# Fitting a minibinder to an Arabidopsis GDSL esterase/lipase

A site built from a β-strand and neighbouring helices poses a mixed chemical problem. The strand's backbone offers hydrogen bonds with strict geometry, while the surrounding side chains present both oily and polar surfaces. Here, a 63-residue minibinder faced such a site on an Arabidopsis GDSL esterase/lipase. All structures and binding outcomes below were computed, and none came from an assay.

Target sequence: MQGLKALVEKVVDNLRVNMIVLGGLLFKKIAVTSLQPIGCLPSYTSASSFKSCNESQSALVELHNKLLKKVVAKLNEQSRVMKKEQHFFIIDIHNAFMTVMKNKGSKRFKNPMKSCCEGYCGRSSDGGKLYTLCDDPKSFFFWDEVHPTQEGWRSIYSVLGNPLTDFLTKP

Starting binder: SDFDDFVVIIFPGGQNLRLIFIHRDDDGDFVPYVFTISALAQLTRDFVERILERFGVDPVERR

Here is the predicted structure of the unmutated complex.
């Protein structure tokens, strides 16, 4: 646990350094996504029969995103004080995933932690049935152990909404 | 500035991070340039400039 927290801190500090480098190259619009809820991926939730997120992984993700918020706030404050043109923006995919998976505002996905495809989903078998498929992929948020379905991604982008569009298109 | 019409998106994920440099072409369409690097890799000016030059984008020359 303590070693993994130090790794998270190092990863976020590296993001900070990389954003500073990009700012020094005079990119004006620099976005970074928050870390998705890795502990809620089917690869981590299958152990609980898709009932609960992995708590240890969720804690590390929360630490990452907390530190990232502090980094981005500091970089924007420094840019403002020094009257530079750079703007740093967080694309909050963590919140978007959590909103859709908790069905806030929509009941589209019956069990959002469960994947439509279970088992070896990418290829023909070398010995028979290596996977199962759900009856209706459009009712599932996850396609496999780690990837959202097309409908899952559409729902995520709907939550991200106008702030992302504004960042991409406005001065 | 040299890159003021770009948006840069840093997408962290696990062991890697994805860099997406988005630029608007002459027709007004967004053109992405996508790279994957280690989550602990540190960017340098030379690295970023070499990547963008590989796709015909010169960071110091803008019409």
């Amino acid at each position: 646990m303590q070693g993994l927290k130090a790794l998270v801190e190092k990863v976020v500090d590296n993001l900070r350094v990389n954003m500073i480098v990009l700012g020094g190259l005079l990119f004006k619009k620099i976005a970074v996504t928050s870390l998705q809820p890795i502990g809620c991926l089917p690869s981590y939730t299958s152990a609980s029969s898709f009932k609960s997120c992995n708590e240890s992984q969720s804690a590390l993700v929360e630490l990452h995103n907390k530190l990232l918020k502090k980094v981005v706030a500091k970089l924007n404050e420094q840019s403002r004080v020094m009257k530079k043109e750079q703007h740093f923006f967080i694309i909050d995919i963590h919140n978007a995933f959590m909103t859709v998976m908790k069905n806030k505002g929509s009941k589209r996905f019956k069990n959002p932690m469960k994947s439509c495809c279970e088992g070896y989903c990418g290829r023909s078998s070398d010995g028979g049935k290596l996977y199962t498929l759900c009856d209706d992929p459009k009712s599932f948020f996850f396609w496999d152990e780690v990837h959202p379905t097309q409908e899952g991604w559409r729902s995520i982008y709907s939550v991200l909404g106008n702030p992302l569009t504004d960042f991409l298109t406005k001065p | 500035s040299d890159f003021d019409d770009f948006v840069v998106i840093i997408f962290p994920g696990g062991q890697n991070l994805r860099l997406i440099f988005i630029h608007r072409d002459d027709d007004g369409d967004f053109v992405p340039y996508v790279f994957t690097i280690s989550a602990l890799a540190q960017l340098t000016r030379d690295f970023v400039e070499r990547i963008l030059e590989r796709f015909g984008v010169d960071p110091v020359e803008r019409r």

The binder's first strand paired with the target, V8 and I10 forming backbone hydrogen bonds to target K29, A31 and T33. Its N-terminal loop lay against target L26, F27 and K28. The loop from A39 to L43 met target N14 and N18, and the following helix covered target L25.

Each mutant was compared with the reference, the best design up to that point. Replacements always refer to the binder.

## 1. V7S+Q42R

Predicted affinity rose with V7S+Q42R, which became the reference. Loop residue Q42 had only grazed the target, whereas arginine formed a salt bridge with target D13, hydrogen-bonded to N14 and touched V17. Strand position 7 traded target K29 and L168 for F167, and binder D4 lost its salt bridge to target K28. The arginine offers a plausible explanation, although neither replacement was tested alone.

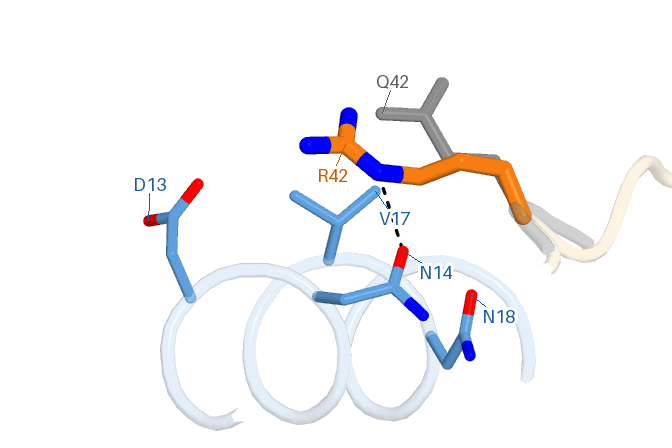
Q42R, with the old side chain in gray, the new one in orange, and target D13, N14, V17 and N18 in blue. Throughout, dashed lines are the polar contacts of just the one model drawn; the text counts only contacts that most of the models share.

## 2. I9D+E49S

I9D+E49S ranked far worse, and the binder could not be placed reliably. Strand residue I9 had rested against target I91 and F167, while helix residue E49 had scarcely reached target L25. Burying a carboxylate among hydrophobic groups is costly, making aspartate the likelier cause.

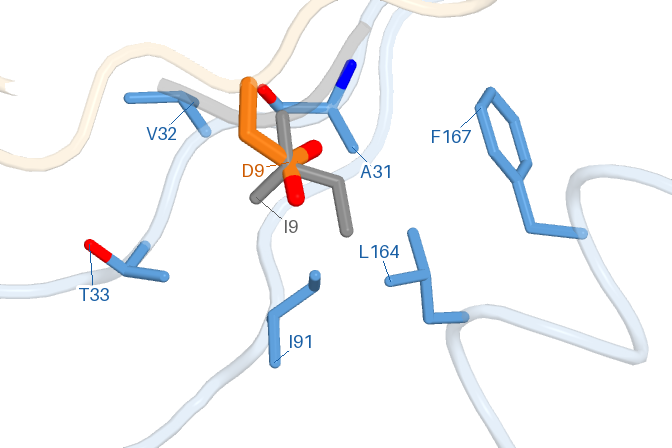
I9D near target A31, I91, L164 and F167.

## 3. F11Y+F21Y

The modelled interaction became much weaker with F11Y+F21Y. On the first strand, Y11 kept target I93 but lost T33; on the second, Y21 still met target F27. An added hydroxyl may have been buried without a partner, but these modest contact changes do not explain so large a drop.

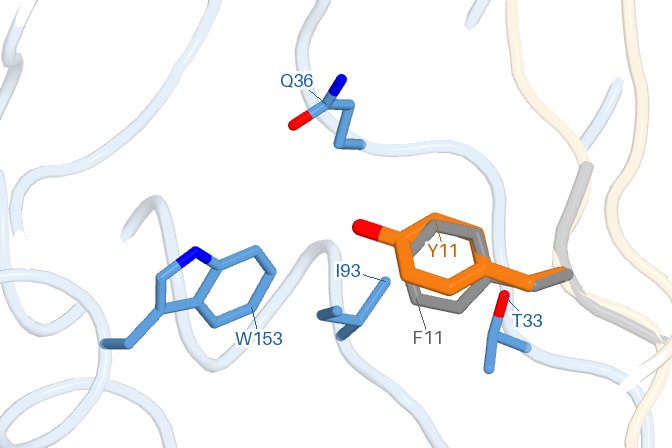
F11Y beside target T33, Q36, I93 and W153.

## 4. I22V+L43T

I22V+L43T was predicted to destabilize the complex. Strand position 22 still touched target L168. In the loop, T43 added a hydrogen bond to target N18 but gave up leucine's contact with L22, and binder A41 lost its backbone bond to target N18. The new polar contact may not have repaid those losses.

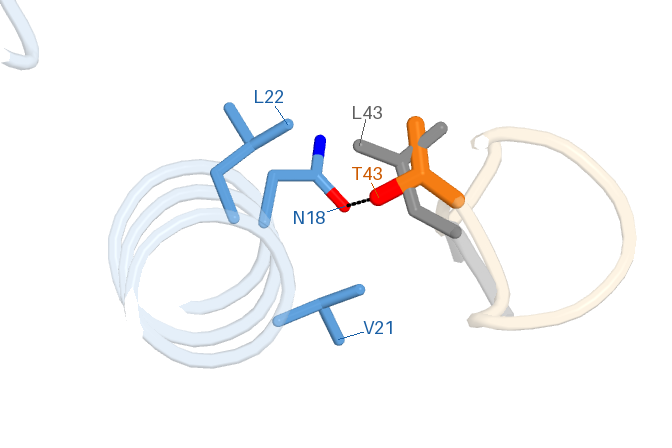
L43T with target N18, V21 and L22.

## 5. P12V+L40F

P12V+L40F left predicted affinity about the same and was not kept. Unlike proline, valine has a backbone NH, and V12 gained a backbone hydrogen bond to target T33 while losing packing against V32 and T33. Loop position 40 exchanged target K10 for L7. Gains and losses may have cancelled.

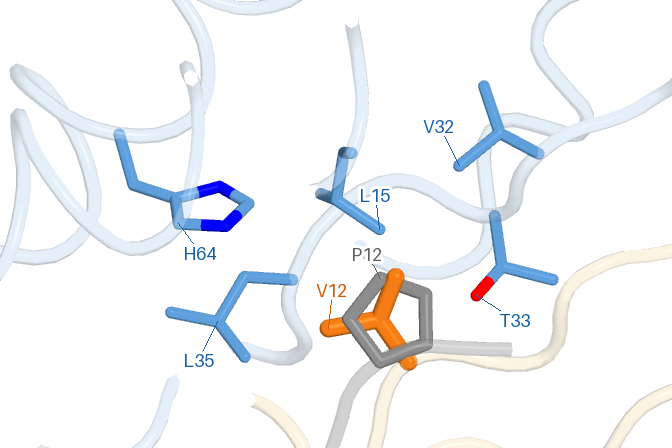
P12V among target L15, V32, T33, L35 and H64.

## 6. P12T+L40F

The related P12T+L40F was also predicted to be neutral. T12 retained proline's contact with target L15 and hydrogen-bonded to T33 and S34, while F40 again reached target L7. The extra hydrogen bonds brought no evident advantage, perhaps because polar groups must shed water to form them.

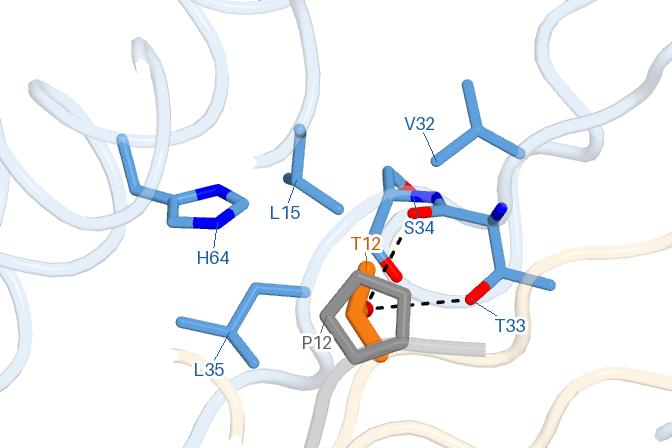
P12T near target L15, V32, T33 and S34.

## 7. G14E+V48D

Predicted affinity fell sharply with G14E+V48D, leaving no dependable binding geometry. Helix residue V48 had nestled against target L22, L25 and F27, a patch poorly suited to a charge. Loop residue G14 had only skimmed target L35 and I38, although replacing a flexible glycine could also have contributed.

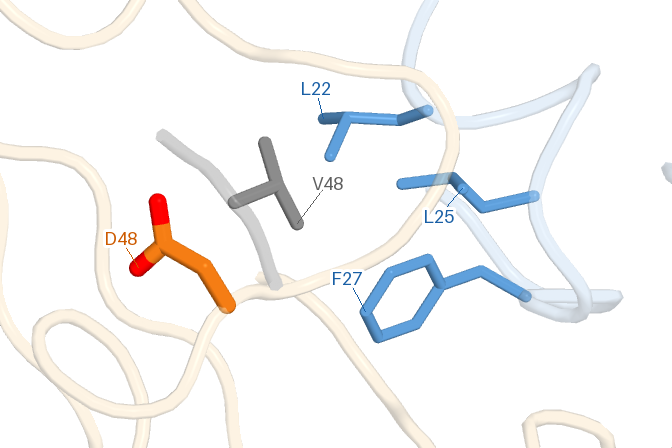
V48D laid onto the earlier design's pose, with target L22, L25 and F27.

## 8. D4S+P12V

D4S+P12V ranked better and became the reference. D4 had by now been making little contact, whereas S4 paired its backbone with target L26 and touched K28. Neighbouring binder F3 gained a backbone bond to target L25, and V12 again bonded to target T33. Since P12V had been neutral alongside L40F, the closer N-terminal loop is a tempting explanation, but serine's effect was not isolated.

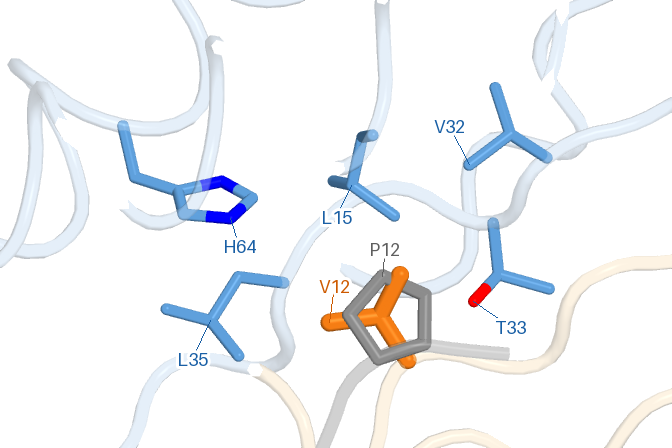
P12V with target L15, V32, T33, L35 and H64.

## 9. I10P+R45M

I10P+R45M was predicted to be strongly deleterious, and no convincing complex emerged. I10 had contacted target L22 and V32 while bonding to the backbones of A31 and T33. Proline cannot donate a backbone hydrogen bond, so it probably disrupted strand pairing. Methionine also lacks the polar group available to helix residue R45, which had bonded to target G24.

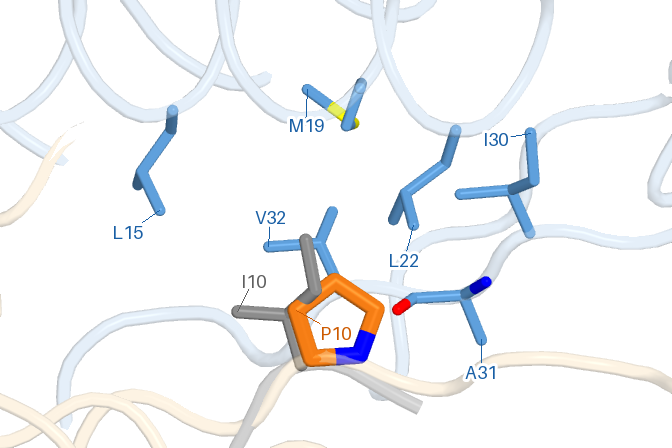
I10P near target L15, M19, L22, A31 and V32.

## 10. L17I+L52K

With L17I+L52K, the modelled interaction weakened. Strand position 17 kept target L15, and helix position 52 remained peripheral. Elsewhere, binder F3 and S4 lost their backbone bonds and V8 lost target L22. Altered branching or the new charge may have shifted the binder, but the local contacts give no clear cause.

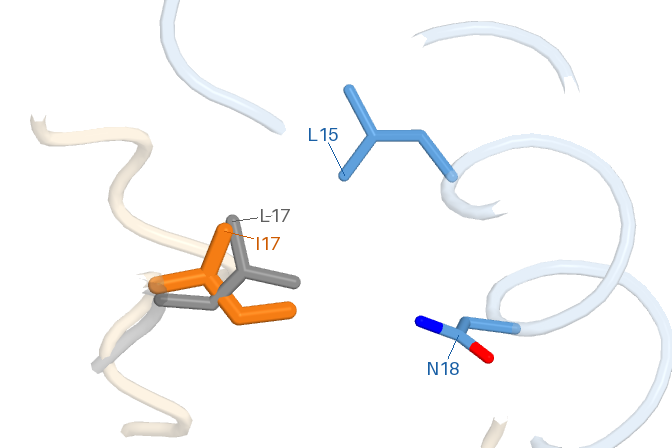
L17I beside target L15 and N18.

## 11. S4E+A39V

S4E+A39V ranked level with the reference, which stayed in place. E4 gained a salt bridge to target K28 but lost the backbone bond to L26, possibly an even trade. V39 kept its backbone bond to target N14 and added contact with V11.

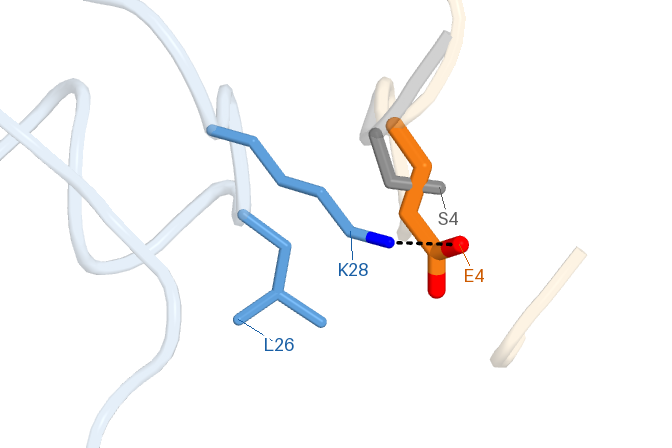
S4E next to target L26 and K28.

## 12. F3M+I22M

Predicted affinity fell with F3M+I22M. M3 still touched target L25 and F27, and M22 made fuller contact with target L168. However, binder positions 3 and 4 lost their backbone bonds, and D2 left target L26. An aromatic ring may seat this loop better than flexible methionine, though position 22 could share the responsibility.

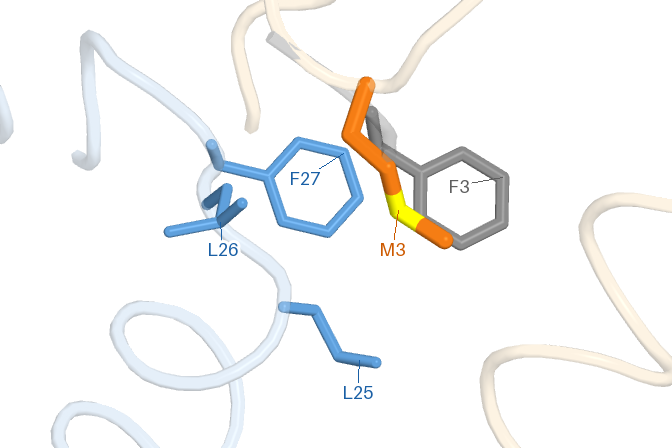
F3M against target L25, L26 and F27.

## 13. S4T+I10N

S4T+I10N was predicted to destabilize the complex severely. N10 lost isoleucine's contacts with target L22 and V32, along with its backbone pairing, and binder S7 and I9 left target F167. T4 also lacked serine's bond to target L26. A polar amide facing hydrophobic residues probably unseated the strand.

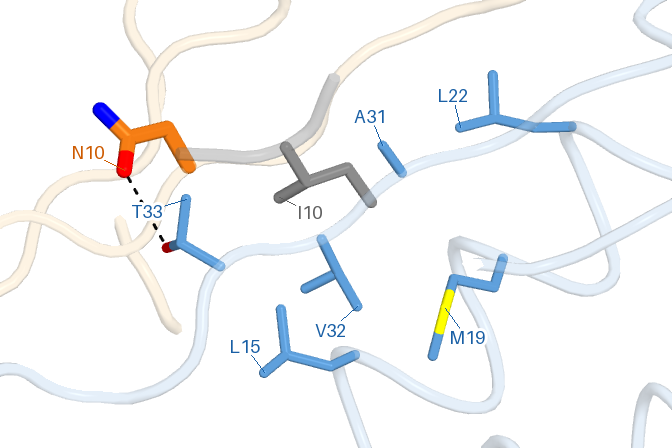
I10N among target L15, M19, L22, V32 and T33.

## 14. L40W+E49F

L40W+E49F made little difference to predicted affinity. W40 reached target L7 but lost the backbone bond to N14, while F49 touched target L25 as glutamate had. The backbone bonds of binder F3 and S4 disappeared here too, so their loss alone seems insufficient to explain mutants 10 and 12.

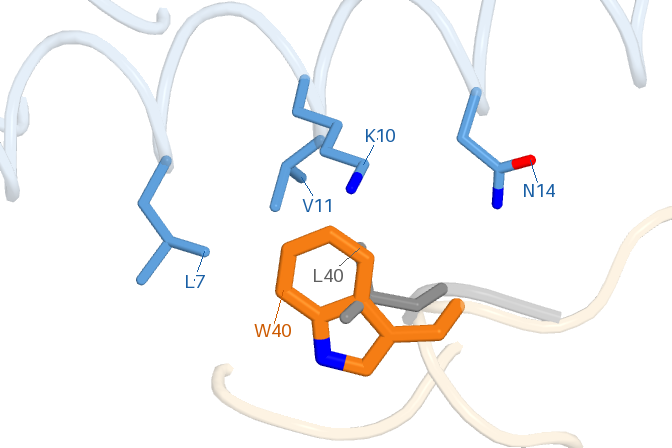
L40W alongside target L7, K10, V11 and N14.

## 15. S7A+L40M

The prediction for S7A+L40M was neutral. A7 preserved contact with target K29 and F167, suggesting that serine's hydroxyl was dispensable. M40 kept leucine's contacts and added target L7, again without a net benefit.

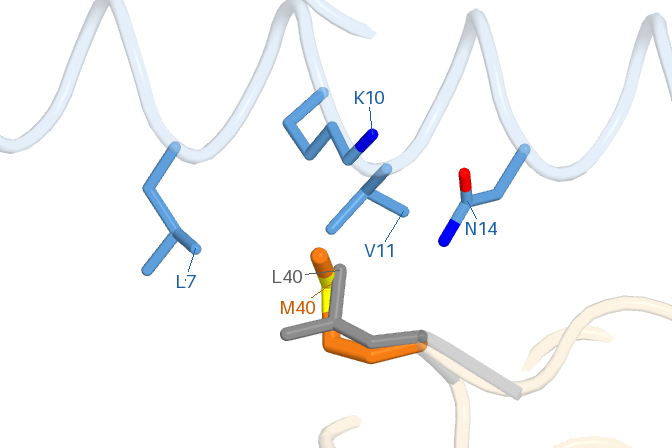
L40M alongside target L7, K10, V11 and N14.

## 16. L43M+V48L

L43M+V48L ranked worse. M43 retained target N18 and L22, but L48 lost target F27, and binder A39 and A41 lost backbone bonds to target N14. Both replacements remained hydrophobic, so their different shapes may have displaced the loop.

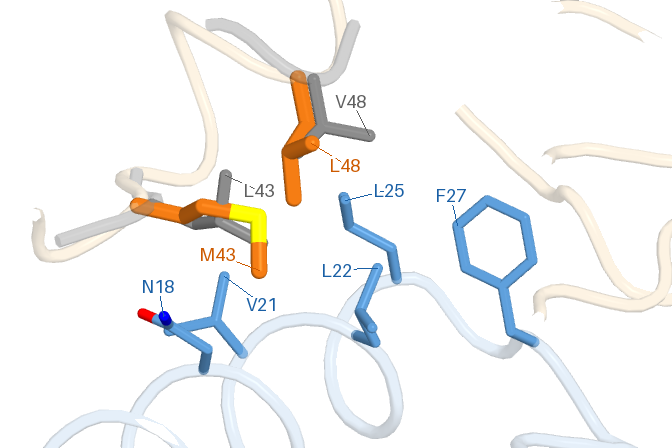
L43M+V48L with target N18, V21, L22, L25 and F27.

## 17. F3Y+A39P

The modelled interaction grew stronger with F3Y+A39P, and both replacements were kept. Y3 preserved phenylalanine's contacts with target L25 and F27, while P39 lost the backbone bond to target N14. Binder R42 and R45 gained packing against target N14 and G24, respectively, and V48 lost target F27. Proline may have stiffened the loop favourably, but the contacts do not reveal which replacement helped.

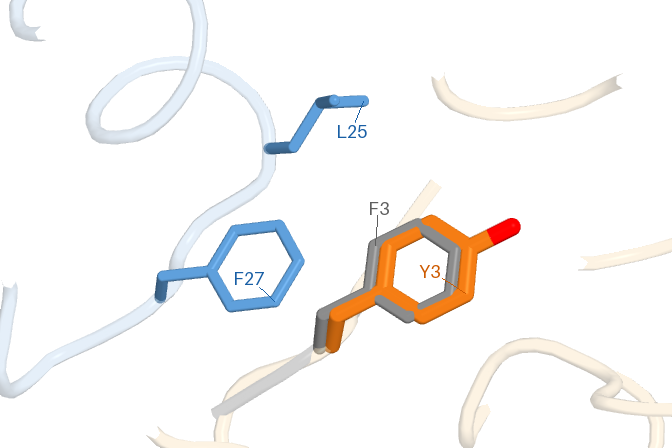
F3Y beside target L25 and F27.

## What this target wants

Mutant 17 was the best design overall and ranked far better than the start. It carried F3Y+D4S+V7S+P12V+A39P+Q42R.

Final binder: SDYSDFSVIIFVGGQNLRLIFIHRDDDGDFVPYVFTISPLARLTRDFVERILERFGVDPVERR

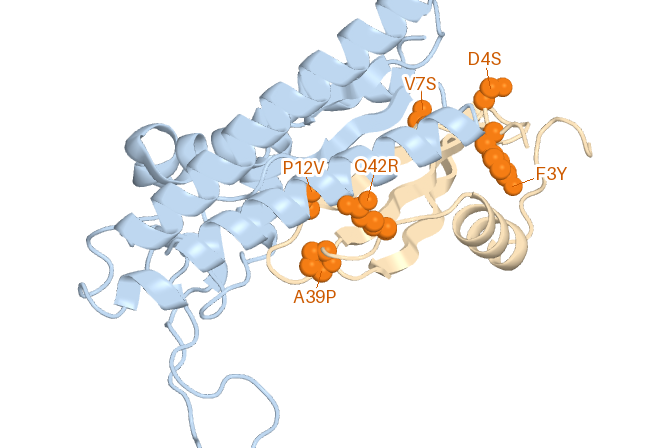
The final complex, with the target in pale blue, the binder in pale orange and side chains that differ from the start as orange spheres.

The predictions favor a binder strand that pairs with target K29, A31 and T33 and carries hydrophobic side chains. Binder V8 and I10 covered target L22, I9 met target I91 and F167, and F11 met target I93. Binder L43 and V48 closed around target L22, where shape appeared to matter as well as hydrophobicity.

Around this core, the favored designs had an aromatic residue at binder position 3 against target L25 and F27, a small residue at 7, and arginine at 42 within reach of target D13. Serine at 4, valine at 12 and proline at 39 accompanied predicted gains, while position 40 accepted several large hydrophobic side chains. Because replacements came in pairs, these individual preferences remain inferences.

The predictions argue against charge at binder positions 9 and 48, proline or a polar side chain at 10, and tyrosines at 11 and 21 together. They favor keeping the central side chains nonpolar and placing charges where the target offers a partner.